The target was an XRE family transcriptional regulator from Bacilli: MNKVNLEYIKSERKSRKLSLQEMADLLGFKNASNYYKYESGEYEFSANHIYTISKAFKKSLKNFFVS

The starting binder was a nanobody (VHH) of 126 residues: QVQLVESGGGLVQAGGSLRLSCAVSGRTFFIWSMGWFRQAPGKEREFVATINLVEDRTLYADSVKGRFTISRDTAKNMVFLQMNSLKIEDTALYYCAVLRGLPYSIRGIFSKIDYWGQGTQVTVSS

The site combined helical target residues, among them R16, E22, D25, L26, K55 and A56, with a loop carrying K17, L18 and S19. The binder initially engaged it through R27, F30 and W32 in CDR1, V54 in CDR2 and L102 in CDR3. Numbering is sequential along each chain and follows no antibody scheme. All structures and binding effects described here were computed, and none was measured. Each step mutated the incumbent, meaning the best design up to that point.

The first step combined R27->S, F29->M, G101->Q and L102->K. Binder R27 had hydrogen-bonded to the backbone of target K17 and formed a salt bridge with E22, while L102 had rested against target L26. F29 had only grazed target R16 and L18, and G101 target D25. Together the mutations gave a predicted affinity that was severely compromised, and they were discarded. No reliable binding pose emerged. Replacing two contact residues at once was a plausible cause, but no single mutation could be blamed.

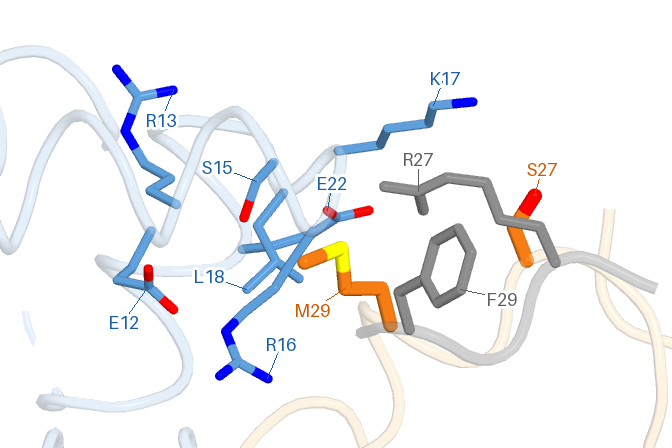
F29->M and R27->S are overlaid on the earlier pose near target R16, K17, L18 and E22, with old side chains gray, new ones orange and target residues blue. Only one of the repeated predictions is pictured each time, with dashes for its possible hydrogen bonds; the description keeps to bonds found in a majority of the models.

W32->S replaced a tryptophan that lay against target L18, D25, L26 and A56 and hydrogen-bonded to the backbone of E22. The binder with serine was predicted to underperform the incumbent by a wide margin. It could not be placed with confidence, probably because so small a side chain could not cover the surface spanned by the indole ring.

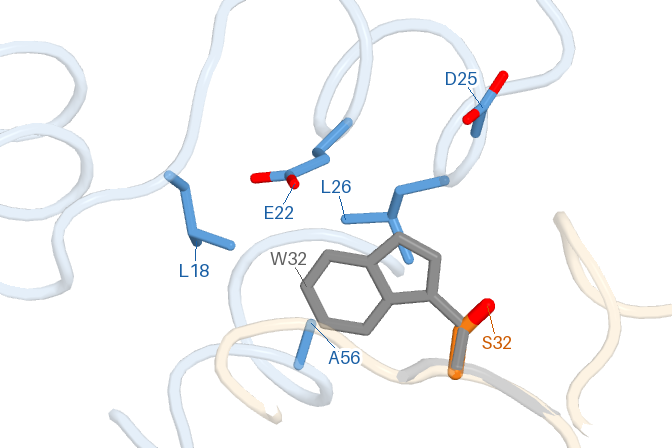
W32->S is overlaid on the earlier pose among target L18, E22, D25, L26 and A56.

R27->D reversed the charge of the residue that linked to target K17 and E22. Introducing it sharply lowered predicted binding and left the pose unresolved. Aspartate has no side-chain donor for the backbone hydrogen bond, and it would likely repel the glutamate that arginine had attracted.

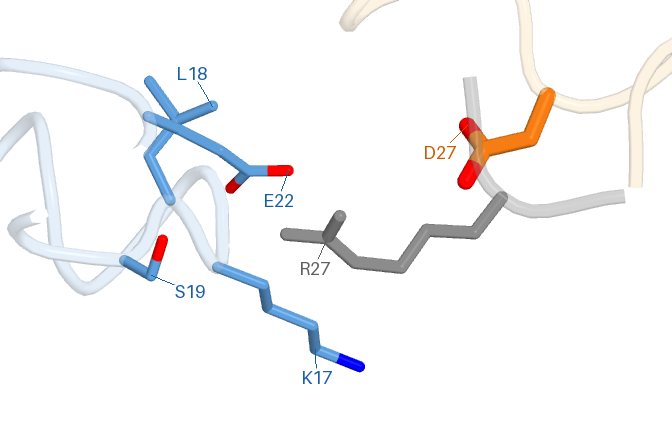
R27->D is shown beside target K17, L18, S19 and E22.

V54->M lengthened the CDR2 side chain that sat against target K55 and A56. Carrying it, the binder formed a modelled interaction far weaker than the incumbent's, with no dependable pose. Since both residues are nonpolar, the likely problem was shape: a long, flexible chain in a space suited to compact, branched valine.

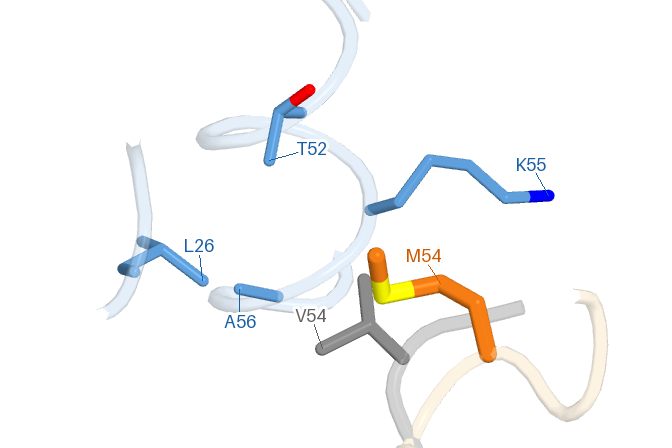
V54->M is shown with target L26, T52, K55 and A56.

W32->M put a flexible hydrophobic residue where tryptophan had touched target L18, D25, L26, A56 and the E22 backbone. The swap was predicted to leave a much weaker binder, and no convincing complex emerged. Taken with the serine result, this suggested that hydrophobicity alone was insufficient, and that the broad ring, its hydrogen-bond donor or both mattered.

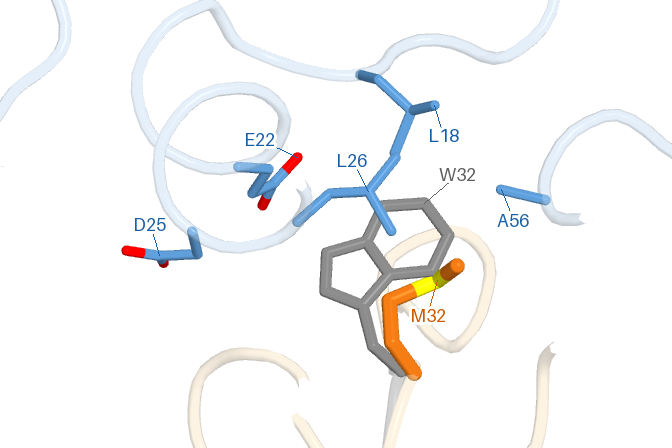
W32->M is overlaid on the earlier pose among target L18, E22, D25, L26 and A56.

G101->F added an aromatic ring at a CDR3 position that had just brushed target D25. This appeared to leave predicted affinity lower, and the pose became uncertain. The loop may have needed glycine's backbone freedom, or it may have lacked room for the ring.

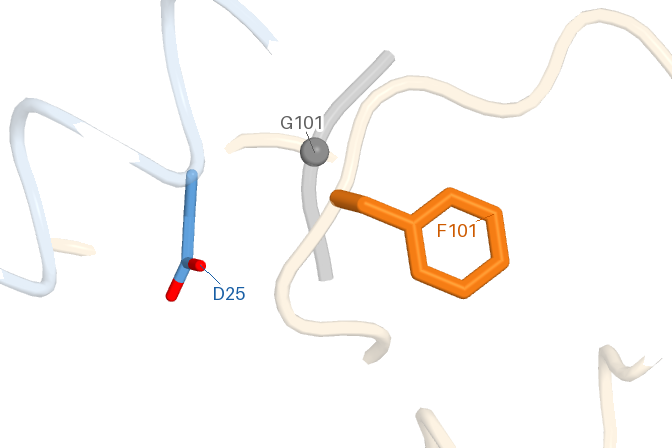
G101->F is shown near target D25.

V54->D placed an acid where valine had met target K55 and A56. Introduced into the binder, it badly compromised computed affinity. There was no trustworthy pose to inspect. Although a lysine was nearby, any attraction was presumably outweighed by the loss of nonpolar contact and the cost of stripping water from a carboxylate.

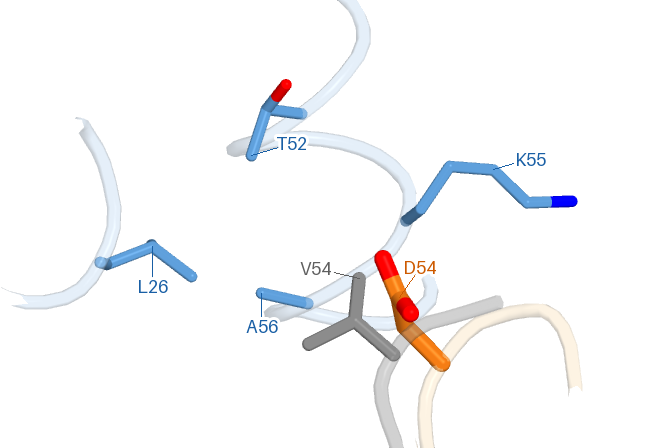
V54->D is shown with target L26, T52, K55 and A56.

R100->L removed a positive charge from CDR3, where arginine had made only glancing contact with target D25. The leucine variant was predicted to underperform the incumbent, even though the new side chain settled against target D25 and G28. The added contact did not explain the result. Arginine may have offered a longer-range attraction to this acidic patch.

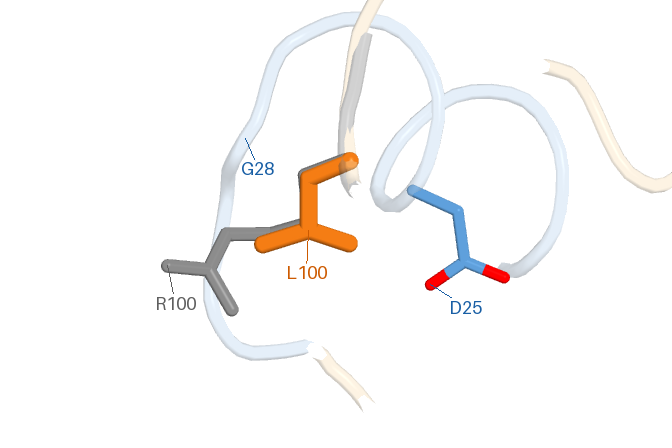
R100->L is shown near target D25 and G28, with the old binder overlaid on the new pose.

The next step combined F29->Q, F30->Y, R100->H and G101->R. Binder F30 had leaned on target E22, F29 had skimmed target R16 and L18, and both R100 and G101 had lightly touched target D25. Introducing the set lowered predicted binding. Without a reliable pose, the individual effects could not be read, and the starting design remained the incumbent.

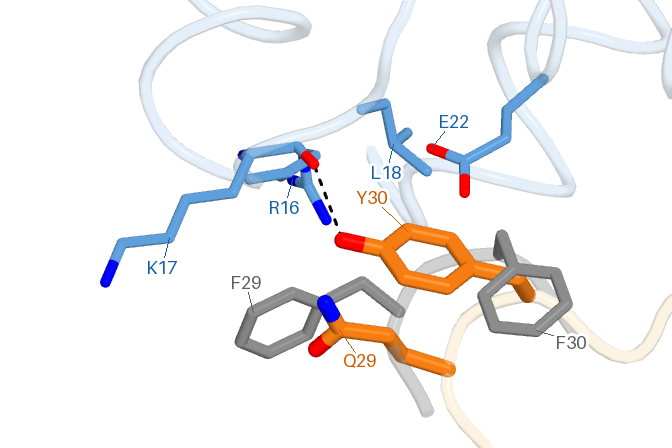
F30->Y and F29->Q are shown beside target R16, K17, L18 and E22.

R27->F exchanged the arginine bonded to target K17 and E22 for a large, uncharged ring. Carrying it, the binder formed a weaker predicted interaction than the incumbent and had no well-defined placement. Bulk apparently could not stand in for the charge and hydrogen-bond donors of arginine.

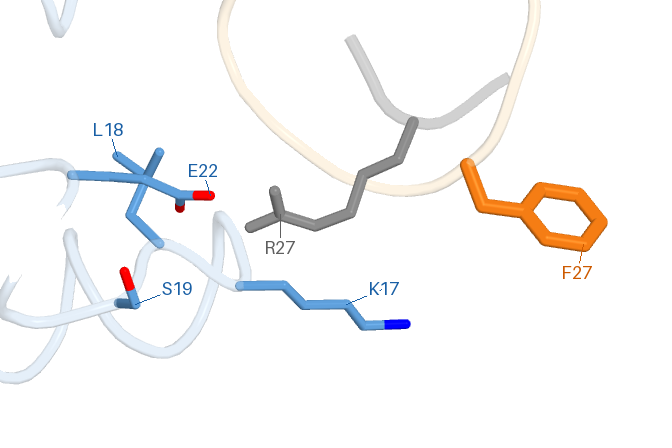
R27->F is overlaid on the earlier pose beside target K17, L18, S19 and E22.

E55->F changed a binder CDR2 glutamate that had made no consistent contact with the target. Swapping in phenylalanine gave a stronger predicted binder, which became the incumbent. The ring lay against target Y51, T52 and K55, while binder W32 lost its contact with target D25. The gain probably came from covering new surface, since a tyrosine ring, a threonine methyl and the hydrocarbon stem of a lysine can all accommodate an aromatic partner.

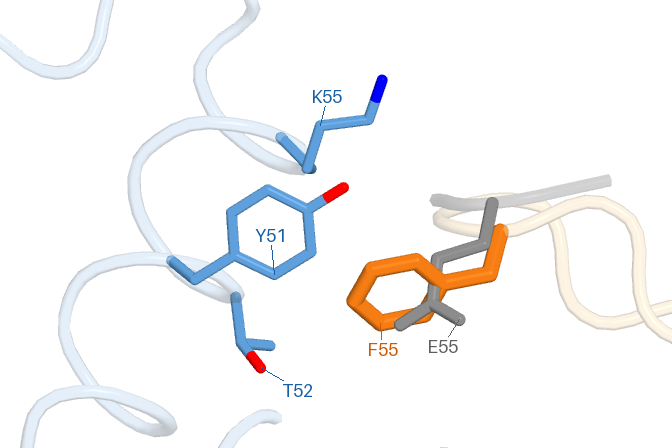
Binder E55->F is shown with target Y51, T52 and K55.

With F55 carried forward, R27->N put a short, neutral amide in place of the arginine that reached target K17 and E22. This seemed to leave computed affinity lower. Asparagine made no lasting target contact, although binder W32 regained target D25. The amide was probably too short to keep the backbone hydrogen bond, and it could not form the salt bridge.

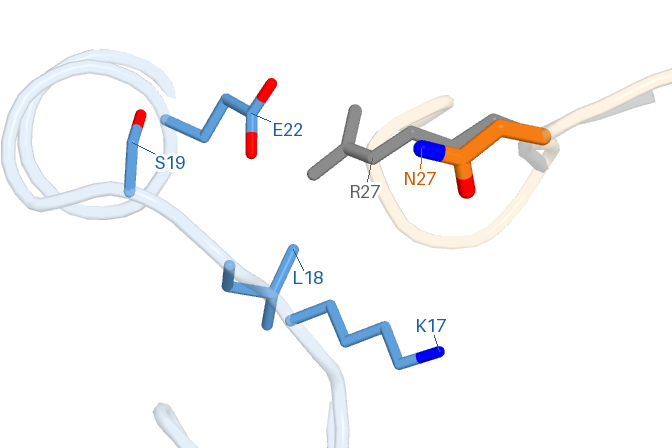
R27->N is shown beside target K17, L18, S19 and E22.

F30->H, V54->M, G101->H and L102->Q came together. On the target, F30 had contacted E22, V54 had met K55 and A56, G101 had grazed D25, and L102 had covered L26. The combination gave a greatly compromised predicted affinity and no credible pose. V54->M had been damaging alone and likely contributed, but the other mutations could not be judged separately.

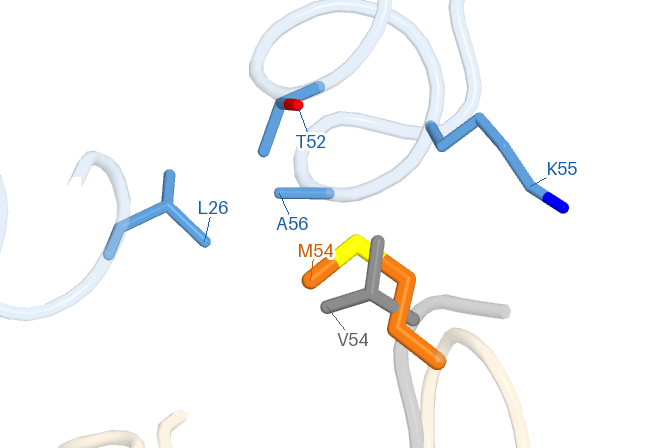
V54->M is shown near target L26, T52, K55 and A56.

L102->P replaced the CDR3 leucine that rested on target L26. The proline variant was predicted to fall far short of the incumbent. Proline only skimmed target L26 and T52, and the binder shifted. New contacts joined the backbone of binder F30 to target E22 by a hydrogen bond, W32 to target D25, and V54 to target L26. However, R27 lost both its polar links and F55 left target T52. Proline's short reach and constrained backbone may have unseated CDR3, with consequences across the interface.

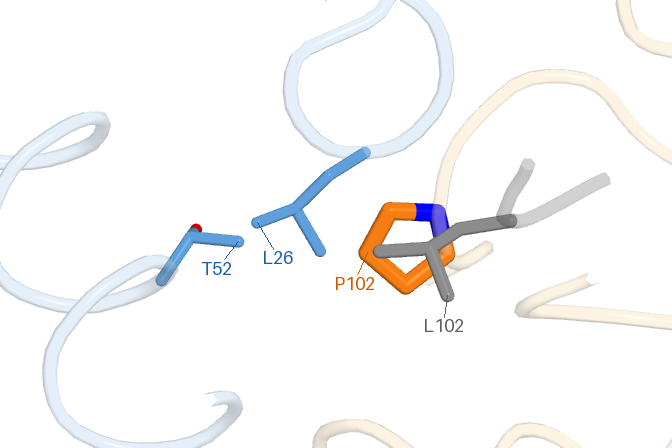
L102->P is shown with target L26 and T52.

F29->G removed a CDR1 ring that, in the incumbent, lay against target R16. The swap left a stronger predicted binder and was carried forward alongside F55. Glycine made only faint contact with target L18, while binder W32 recovered its contact with target D25. Less bulk or more backbone freedom may have let CDR1 settle more comfortably.

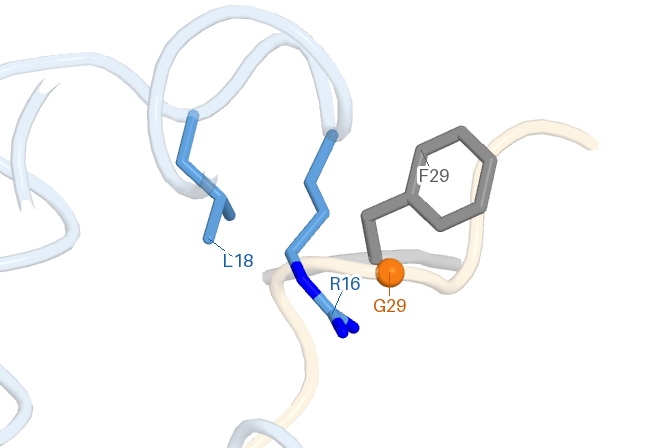
F29->G is shown near target R16 and L18.

D114->K reversed a CDR3 charge at a position with no persistent target contact. Carrying it, the binder formed a weaker modelled interaction than the incumbent. Lysine did not engage the target either, yet binder R27 lost its bonds to target K17 and E22, and R100 lost the contact it had by then made with target D25. Binder F30 gained contact with target L18 and a backbone hydrogen bond to E22. The effect was presumably indirect, perhaps because D114 had helped to position the binder's arginines.

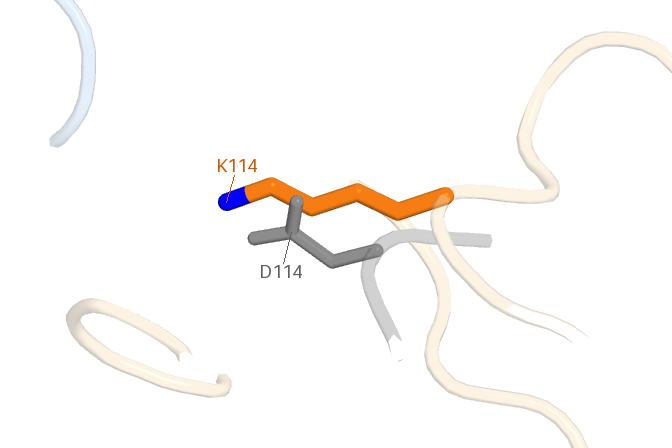
D114->K is shown with no target residue close enough to be drawn.

F30->G removed the ring that leaned on target E22. Introducing it left predicted binding about the same, so the incumbent stayed. Glycine merely brushed target L18 and E22. The ring's contact with the glutamate had apparently been worth little, or added flexibility offset its loss.

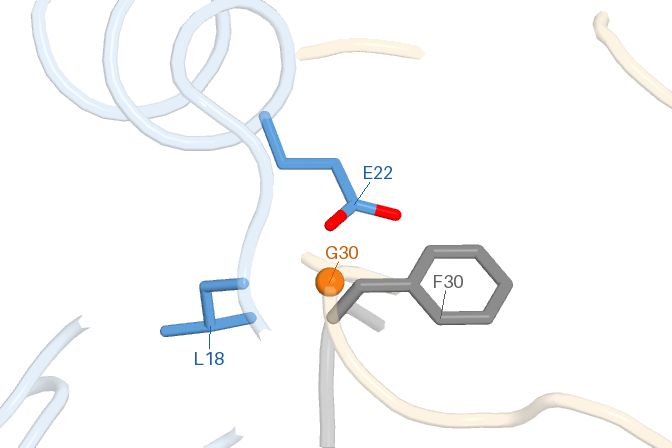
F30->G is shown beside target L18 and E22.

Another step combined G29->V, F30->G, N52->D and R57->S. Binder G29 had grazed target L18 and F30 had rested on target E22, while N52 and R57 in CDR2 had no regular target contact. The set appeared to leave predicted affinity higher, and all four mutations entered the incumbent. V29 now sat against target L18, G30 lightly touched L18 and E22, and binder D52 and S57 still made no stable contact. The nonpolar pairing of valine and leucine could have helped, as could a less positive CDR2 near target K55, but neither effect was isolated.

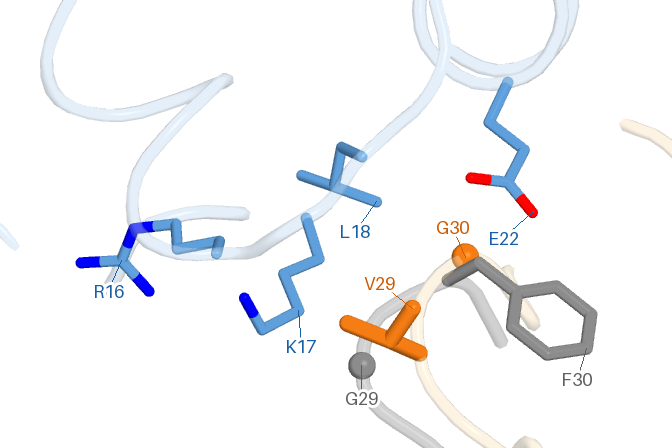
G29->V and F30->G are shown with target R16, K17, L18 and E22.

F55->D put an acid in place of the binder ring that covered target Y51, T52 and K55. It severely compromised predicted affinity and was not kept. No reliable pose remained. Together with the earlier gain over glutamate, this suggested that the patch favored aromatic or nonpolar coverage over a negative charge, despite its lysine.

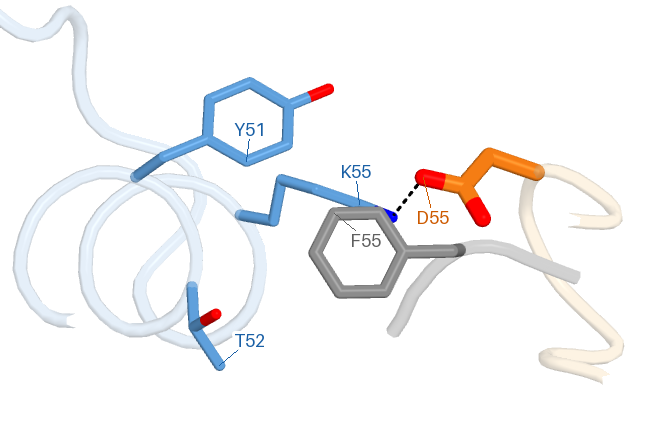
Binder F55->D is shown with target Y51, T52 and K55.

The best design overall carried F29->V, F30->G, N52->D, E55->F and R57->S relative to the start. It was predicted to bind far better than the starting nanobody, and its interface was modelled with confidence.

Its sequence was: QVQLVESGGGLVQAGGSLRLSCAVSGRTVGIWSMGWFRQAPGKEREFVATIDLVFDSTLYADSVKGRFTISRDTAKNMVFLQMNSLKIEDTALYYCAVLRGLPYSIRGIFSKIDYWGQGTQVTVSS

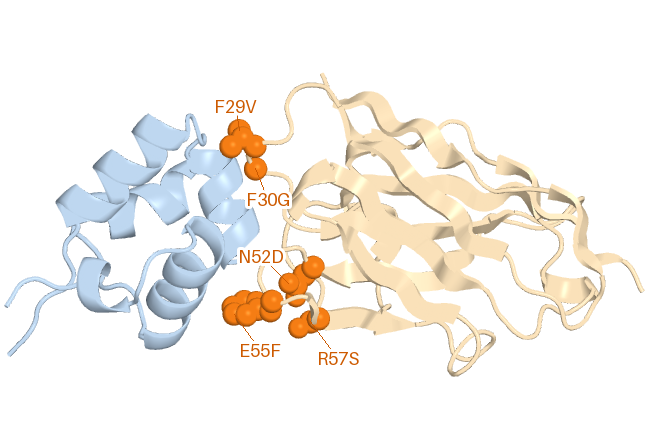
The whole final complex is shown with the target pale blue, the binder pale orange and the side chains that differ from the start as orange spheres.

The predictions favored a largely nonpolar interface supported by arginines facing the target's acidic residues. In CDR1, they favored R27 for reaching both target E22 and the K17 backbone, and W32 for spanning target L18, D25, L26 and A56 while hydrogen-bonding to the E22 backbone. In CDR2, they favored compact V54 against target K55 and A56, and aromatic F55 across target Y51, T52 and K55. In CDR3, they favored L102 on target L26 and R100 beside target D25, with glycine between them. Binder position 29 did well with a small residue, and position 30 needed no ring. The separate contributions of V29, D52 and S57 remained unknown.

The predictions argued against replacing binder R27 or W32, lengthening V54, placing a ring at 101 or a proline at 102, and putting acids at 54 or 55 merely because a target lysine was close. They also favored keeping D114 over lysine, although neither held a contact with the target. New contacts alone were a poor guide, since several variants gained them and still lost predicted affinity.